Substitutions at the interface between an antibody Fv and a phage head closure protein

The target is a phage head closure protein from Clostridium sp., or possibly one domain of it: MSISSSIINVGELKQLLELQRMEVTTDSSGFMEEELVTFAKCRCKVEFDDRLMREVFKDDGIDTTIVRIFTIRYVPNVTIKDRILFKGNVYEIYGFNNINEENRFLKIWARAIEQ

The starting binder is an antibody Fv, numbered sequentially along each chain: VH: QVQLQQSGADLVRPGASVKLSCTASGFPDTNKSIHWVKQRPEQGLEWIGRINPVTGSTKYAPKFQDKATLTADTSSNTAYLQLSSLTSEDTAVYYCGRATYLDSWGQGTTLTVSS VL: DIVMTQSQKLMSTSVGDRVSITCKASQIVYIFVAWYQQKPGQSPKPLIYLASVRHTGVPDRFTGSGSGTDFTLTINNVQSDDLADYFCLQFRSPPHTFGAGTKLELK

Computed backbone of the complex, before any changes:
């Protein structure tokens, strides 16, 4: 088995998340406003508590009890600045992996930033 | 975007000590570790250690355990690298970096140890 | 200590080419690898972290791949501005360790 490979069972993508991006708009008075706008809705697999991530990032203040790993079908142009909305909580993205660079699946590491 | 501003170049004598600084500005997340890296042309980049500025927790590379002391002052968002018993081998450029994967680097401080 | 080996010390290329720079870890580091670009007289610039995630502002012609011990930074459609030193970092375990670097230059 290649250690760079993983197999994703699409049937495990059962829950729903939204990918959101900060967009700048101008109100009627000319003030610039920022708001999160959904640009994709994705079925996902959700994993809790990756021990390796906790060990590596422990000194960066990550609360490992709220860390999630989301697996979705590939979405282009996702960046670290994007957010995940999942079950009413907004998540900050710490990283993601285009599995095998095949543009089929993304695995996303994220932490909730609001209740 | 976090910006790291390091103290200016320094020329010191062998046997002395020096304290280099790294001040975070912009949108700092004070719960991120600050790492220090030494660069010499023929020896490349060497990780010295890191400090969590909130908890004070430190970790050093064994090579630097008796050479370097890391401290931080959260009220000023400043991390410090103190180098003791300086020799010509300590002549280098020293960088600070933010977070475990060094997502921001300071501009570097050139230290010259000369008689 | 985990040794990060970049076997290609110097690579010559032409504008428009595809270049692959490799980095091999002496022990499993999973996906905990980052890539940096450094030009003379400048501090390193982050390109990739977690093996494959582009840092903000990095052009999509830079891609990272690999996991475990074998990692690759690929530069598609090389531009003259891409001529620099490139090095990897493992951050799986302290002491964190860097590769010795690969210099990319024009033919």
């Amino acid at each position: 088995m290649s250690i760079s490979s993983s197999i994703i069972n699409v049937g495990e993508l059962k829950q729903l998340l939204e990918l959101q991006r900060m967009e700048v708009t101008t109100d009627s008075s000319g003030f610039m406003e920022e708001e999160l706008v959904t640009f994709a809705k994705c079925r996902c697999k959700v994993e809790f508590d990756d021990r390796l991530m906790r060990e590596v990032f422990k000194d960066d203040g990550i609360d490992t009890t709220i860390v999630r790993i989301f697996t979705i079908r590939y979405v282009p142009n996702v960046t670290i600045k994007d957010r995940i909305l999942f079950k009413g909580n907004v998540y900050e993205i710490y990283g993601f992996n285009n599995i095998n660079e095949e543009n089929r699946f993304l695995k996303i590491w994220a932490r909730a930033i609001e209740q | 975007q976090v910006q790291l501003q390091q103290s200016g170049a320094d020329l010191v004598r062998p046997g002395a000590s020096v304290k280099l600084s790294c001040t975070a500005s912009g949108f700092p997340d004070t719960n991120k570790s600050i790492h220090w890296v030494k660069q010499r042309p023929e020896q490349g980049l060497e990780w010295i250690g890191r400090i969590n500025p909130v908890t004070g927790s430190t970790k050093y590379a064994p090579k630097f355990q008796d050479k370097a002391t890391l401290t931080a002052d959260t009220s000023s968002n400043t991390a410090y690298l103190q180098l003791s018993s300086l020799t010509s081998e300590d002549t280098a450029v020293y960088y600070c970096g933010r977070a475990t994967y060094l997502d921001s680097w300071g501009q570097g401080t050139t230290l010259t140890v000369s008689s | 200590d985990i040794v990060m080996t970049q076997s290609q010390k110097l690579m010559s290329t032409s504008v428009g080419d595809r270049v692959s720079i490799t980095c091999k870890a002496s022990q499993i580091v999973y996906i905990f690898v980052a890539w940096y670009q450094q030009k003379p007289g400048q501090s390193p610039k982050p390109l990739i972290y977690l093996a494959s995630v582009r840092h903000t502002g990095v052009p999509d012609r830079f891609t990272g791949s690999g996991s475990g011990t074998d990692f690759t930074l690929t530069i598609n459609n090389v531009q003259s501005d891409d001529l620099a030193d490139y090095f990897c970092l493992q951050f799986r375990s302290p002491p964190h360790t860097f590769g010795a670097g690969t210099k990319l230059e024009l033919k």

The site comprises a target helix bearing L52 and V56, the loop from F57 to G61, and W109 on a nearby strand. Initially, the heavy chain makes polar contacts with the acidic D59 and D60, the light chain covers the helix and W109, and both meet at F57. All structures and effects on binding are computational predictions rather than measurements.

1. Heavy-chain N31S with light-chain Y30W/I31Y/Y49F: predicted binding holds steady against the baseline, here the starting design. Light-chain W30 and Y31 lie against target L52 and W109, as their predecessors do, so the added bulk finds no new partners. Heavy-chain S31 eases away from G61, and light-chain F49 loses a faint contact with I80 and Y94. The baseline is retained.

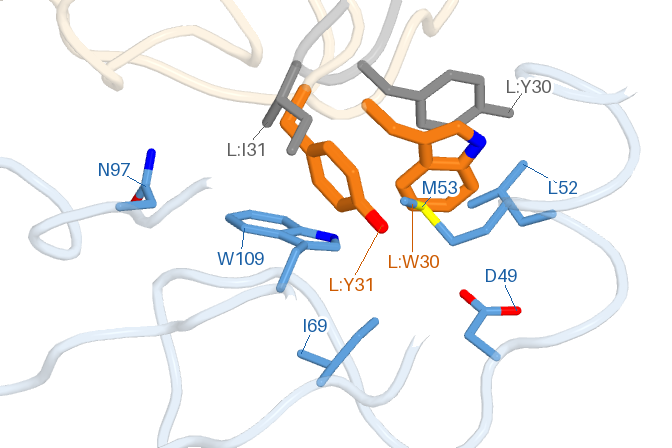
Light-chain I31Y/Y30W near target L52, N97 and W109, with old side chains gray, new ones orange and target residues blue. These views use one predicted model apiece and draw its polar contacts as dashes; only those that persist from model to model count as bonds in the text.

2. In the candidate with heavy-chain S33G/S57E/A99G and light-chain Y30H, modelled binding is about as strong as in the baseline, which stays. The pose shifts: heavy-chain G33 trades the serine's hydrogen bond to D60 for a backbone bond with D59, while heavy-chain E57 brings a like charge near D59. Light-chain H30 leaves L52. The contacts do not explain why these changes cost so little.

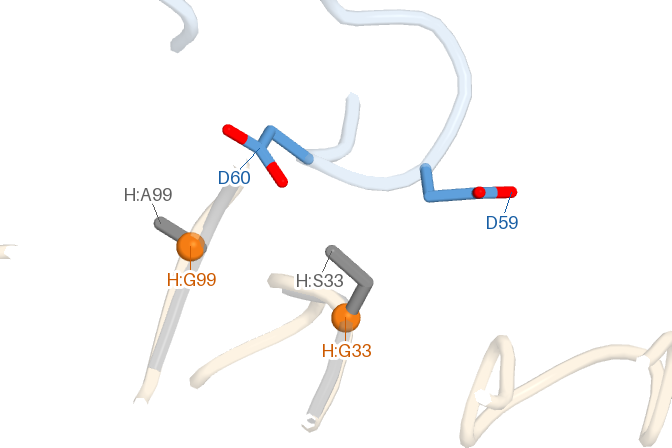
Heavy-chain S33G/A99G beside target D59 and D60, with the old binder laid onto the new pose.

3. Judged against the baseline, heavy-chain S33A/S57D with light-chain Y30E/F32V confers improved predicted binding. Heavy-chain A33 loses the hydroxyl bond to D60 but still rests against D59, now pairing with its backbone; heavy-chain D57 makes no lasting contact. Light-chain E30 stays on L52, and the smaller V32 keeps target L52 and V56 while releasing M53 and F57. Smaller side chains may let the Fv seat more closely, although no substitution is isolated. All four are carried forward.

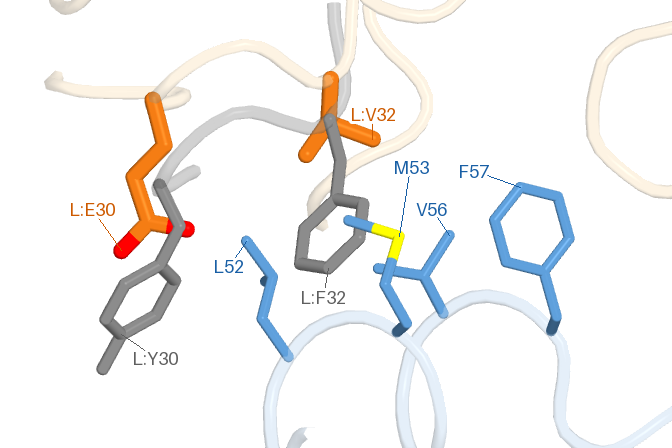
Light-chain F32V/Y30E with target L52, M53, V56 and F57.

4. For light-chain I31V, computed binding persists essentially unchanged. Isoleucine contacts target N97 and W109, whereas the shorter valine reaches only N97. New contacts elsewhere, including heavy-chain T100 against V56, may compensate. The baseline keeps isoleucine.

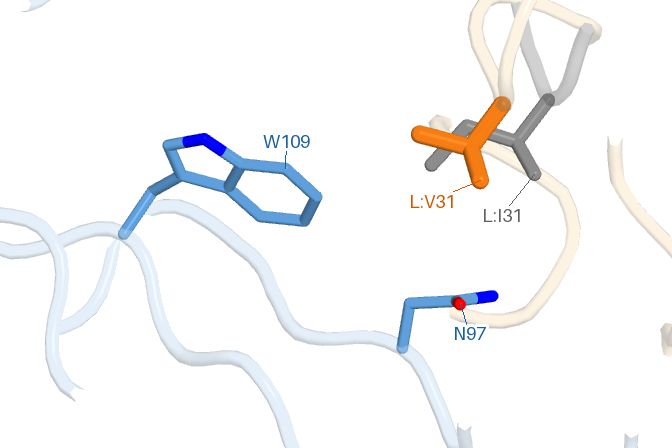
Light-chain I31V with target N97 and W109.

5. With heavy-chain N31T/A99Y and light-chain Y49I, the predicted hold on the target loosens, and the candidate is dropped. In the baseline, heavy-chain N31 and A99 graze the acidic loop, and light-chain Y49, a framework residue, hydrogen-bonds to the backbone of target Y94. Isoleucine cannot make that bond, and a tyrosine might crowd D60, but the candidate cannot be placed reliably enough to tell.

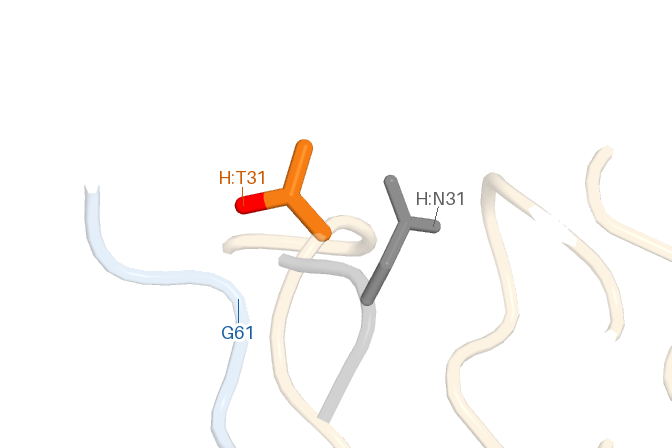
Heavy-chain N31T beside target G61.

6. Heavy-chain K32R with light-chain E30M/Y49M is predicted to bind worse. Heavy-chain R32 stays against D60, but light-chain M30 moves from L52 to I69, and light-chain M49 lacks the bond to Y94. As the pose shifts, heavy-chain T100 and Y101 part from F57, and heavy-chain N52 loses a hydrogen bond to D59. Removing polar light-chain groups may let the Fv slip. The baseline stands.

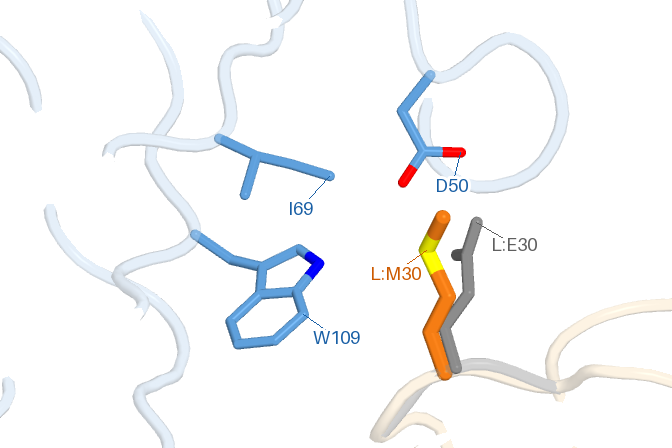
Light-chain E30M with target D50, I69 and W109, the old binder superimposed on the new pose.

7. Heavy-chain T100Y/Y101W with light-chain V53R: predicted binding deteriorates sharply, and nothing is kept. In the baseline, heavy-chain T100 in CDR-H3 hydrogen-bonds to D60 and the V56 backbone and, with its neighbour Y101, leans on F57. Light-chain V53 contacts target F96. Larger rings may not fit this close polar network, and arginine puts charge into a nonpolar contact, but the candidate's placement is too uncertain to confirm either idea.

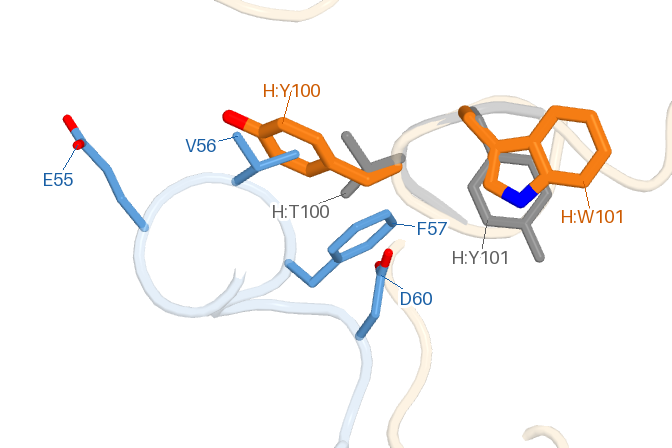
Heavy-chain T100Y/Y101W near target V56, F57 and D60, with the candidate laid onto the earlier pose.

8. In the candidate with heavy-chain T100N/Y101F and light-chain V32L/R92I, modelled binding is weaker than in the baseline, which is retained. Light-chain R92I removes the charge that pairs with target E55, and V32L adds bulk beside target L52 and V56. Asparagine, though polar, may not reproduce the bonding geometry of heavy-chain T100. No dependable arrangement emerges, so the cause remains open.

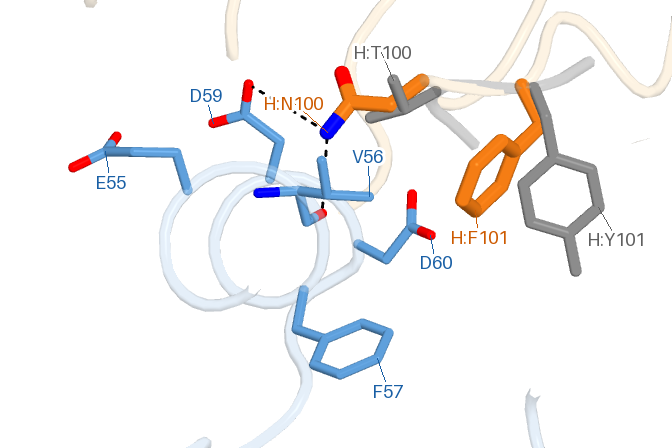
Heavy-chain T100N/Y101F with target E55, V56, F57, D59 and D60.

9. Judged against the baseline, heavy-chain N31E confers diminished predicted binding and is discarded. Asparagine brushes target D59, D60 and G61, and glutamate only the latter two. So small a change in contact explains little; repulsion from the acidic loop is a plausible cause.

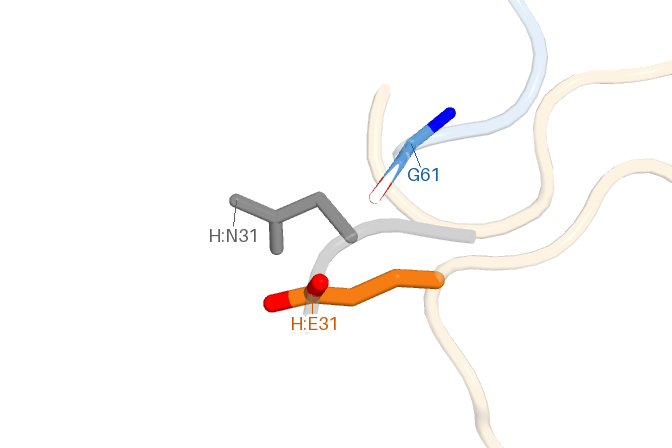
Heavy-chain N31E beside target G61.

10. For light-chain I31F, computed binding improves greatly. Phenylalanine keeps the isoleucine's contacts with target N97 and W109 and also reaches L52, which light-chain V32 and R92 relinquish. The ring probably fills a largely hydrophobic space between helix and strands that isoleucine and valine cannot span. The tyrosine of candidate 1 shows no such gain, perhaps because of its hydroxyl or its different neighbours. This candidate becomes the baseline.

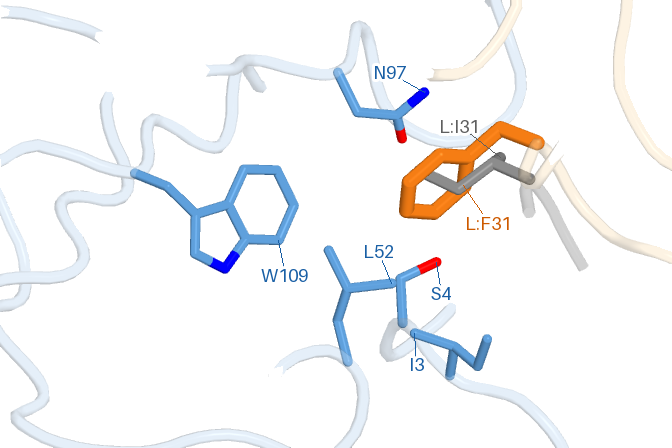
Light-chain I31F among target I3, S4, L52, N97 and W109.

11. With heavy-chain K32S/R50N and light-chain R92N, the predicted hold on the target is about the same. Heavy-chain S32 preserves the contacts with D60. Heavy-chain R50N gives up a salt bridge to target D59, but heavy-chain K59 forms one instead. Light-chain R92N exchanges the E55 salt bridge for a hydrogen bond to R51. These replacements may offset the losses, and the baseline stays.

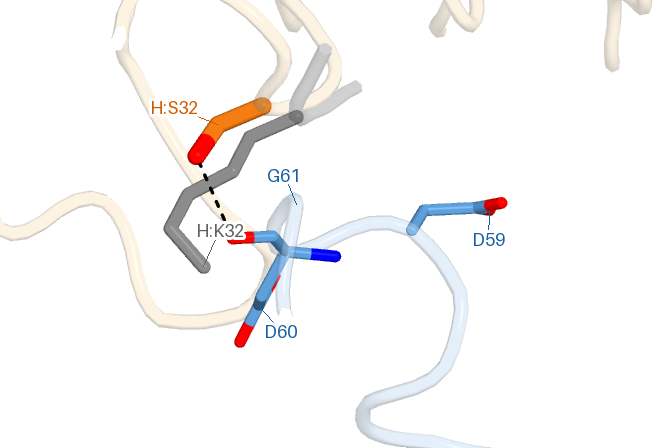
Heavy-chain K32S with target D59, D60 and G61.

12. Heavy-chain Y101T/D103E with light-chain P94D is predicted to bind better. Heavy-chain T101 meets F57 as the tyrosine does, so this contact needs no ring. Neither of the other positions engages the target consistently, before or after. The contacts leave the gain unexplained, and all three substitutions enter the baseline.

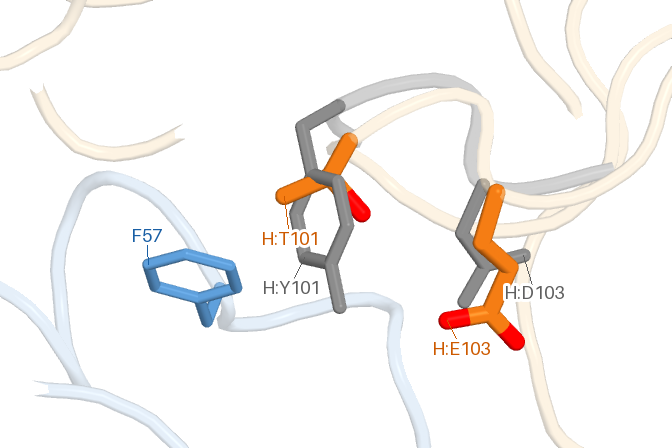
Heavy-chain Y101T/D103E with target F57.

13. Heavy-chain A99G with light-chain E30D/F31P: predicted binding deteriorates greatly, leaving the baseline in place. Light-chain E30 by now hydrogen-bonds to target S2 and the I3 backbone, and the shorter aspartate loses both. Light-chain P31 keeps N97 and W109 and adds M53, but abandons I3 and L52. The E55 salt bridge also breaks, while heavy-chain position 99 remains marginal. This suggests damage centred on CDR-L1, without isolating a substitution.

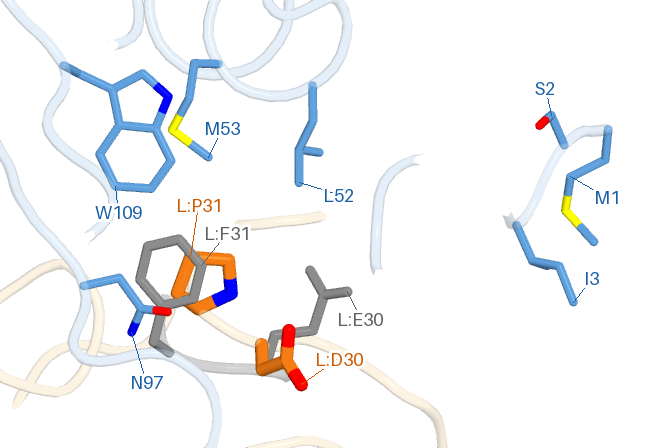
Light-chain F31P/E30D with target S2, I3, L52, M53, N97 and W109.

14. In the candidate with heavy-chain D29I/N31E and light-chain F31M/V32F, modelled binding is far weaker, and none is adopted. Light-chain M31 retains only W109, while the restored light-chain F32 spreads onto L52 and M53. Heavy-chain N31E, already unfavourable alone, loses a backbone bond to G61 present in this baseline; heavy-chain position 29 stays off the target. Several losses probably combine.

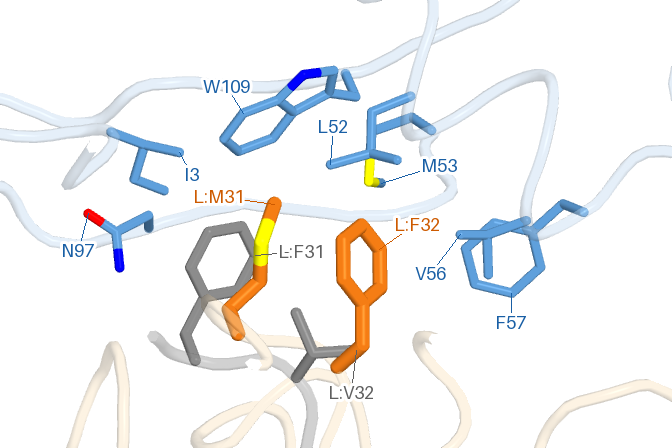
Light-chain F31M/V32F with target I3, L52, M53, V56 and W109.

15. Judged against the baseline, heavy-chain K32R confers no appreciable change in predicted binding. Arginine lies against D60 as lysine does. Its approach to the like-charged target R111 appears tolerated, as does the loss of the backbone bond between heavy-chain N31 and G61. Lysine is retained.

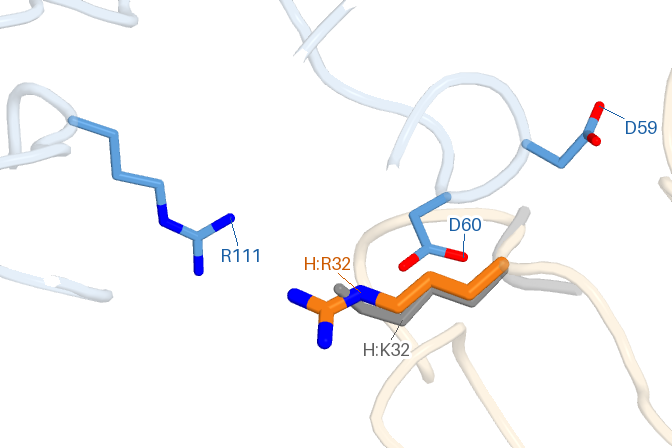
Heavy-chain K32R with target D59, D60 and R111.

The best design is candidate 12, which carries heavy-chain S33A/S57D/Y101T/D103E and light-chain Y30E/I31F/F32V/P94D. Its interface is modelled with confidence, and it is predicted to bind far better than the starting Fv: VH: QVQLQQSGADLVRPGASVKLSCTASGFPDTNKAIHWVKQRPEQGLEWIGRINPVTGDTKYAPKFQDKATLTADTSSNTAYLQLSSLTSEDTAVYYCGRATTLESWGQGTTLTVSS VL: DIVMTQSQKLMSTSVGDRVSITCKASQIVEFVVAWYQQKPGQSPKPLIYLASVRHTGVPDRFTGSGSGTDFTLTINNVQSDDLADYFCLQFRSDPHTFGAGTKLELK

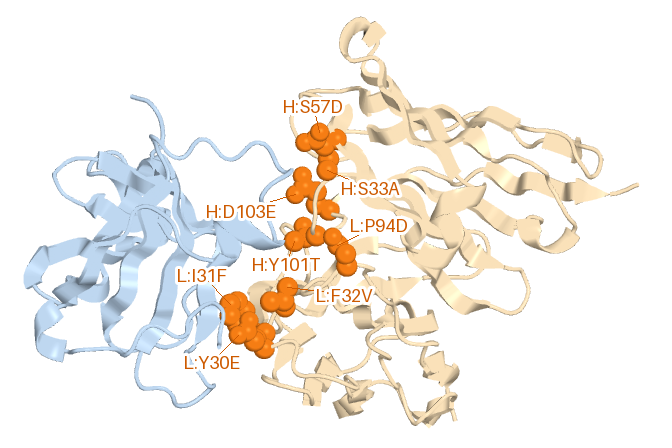
The whole final complex, with the target pale blue, the binder pale orange and side chains that differ from the start as orange spheres.

The predictions most clearly favour phenylalanine at light-chain position 31, where it spans target I3, L52, N97 and W109. In the best design it is flanked by a glutamate at 30, long enough to reach the target's N-terminus, and a compact valine at 32. Light-chain Y49 adds a hydrogen bond to the Y94 backbone. At the acidic loop, the favoured heavy chain has a small residue at 33, pairing with the D59 backbone, and threonine at 100, linking V56, F57 and D60, with a positive charge near D59. Support for these other positions comes only from contacts and combined substitutions.

The predictions argue against glutamate at heavy-chain position 31. Less directly, they disfavour bulky rings at heavy-chain 99 and 100, aliphatic replacements for light-chain Y49, and proline or methionine in place of light-chain F31.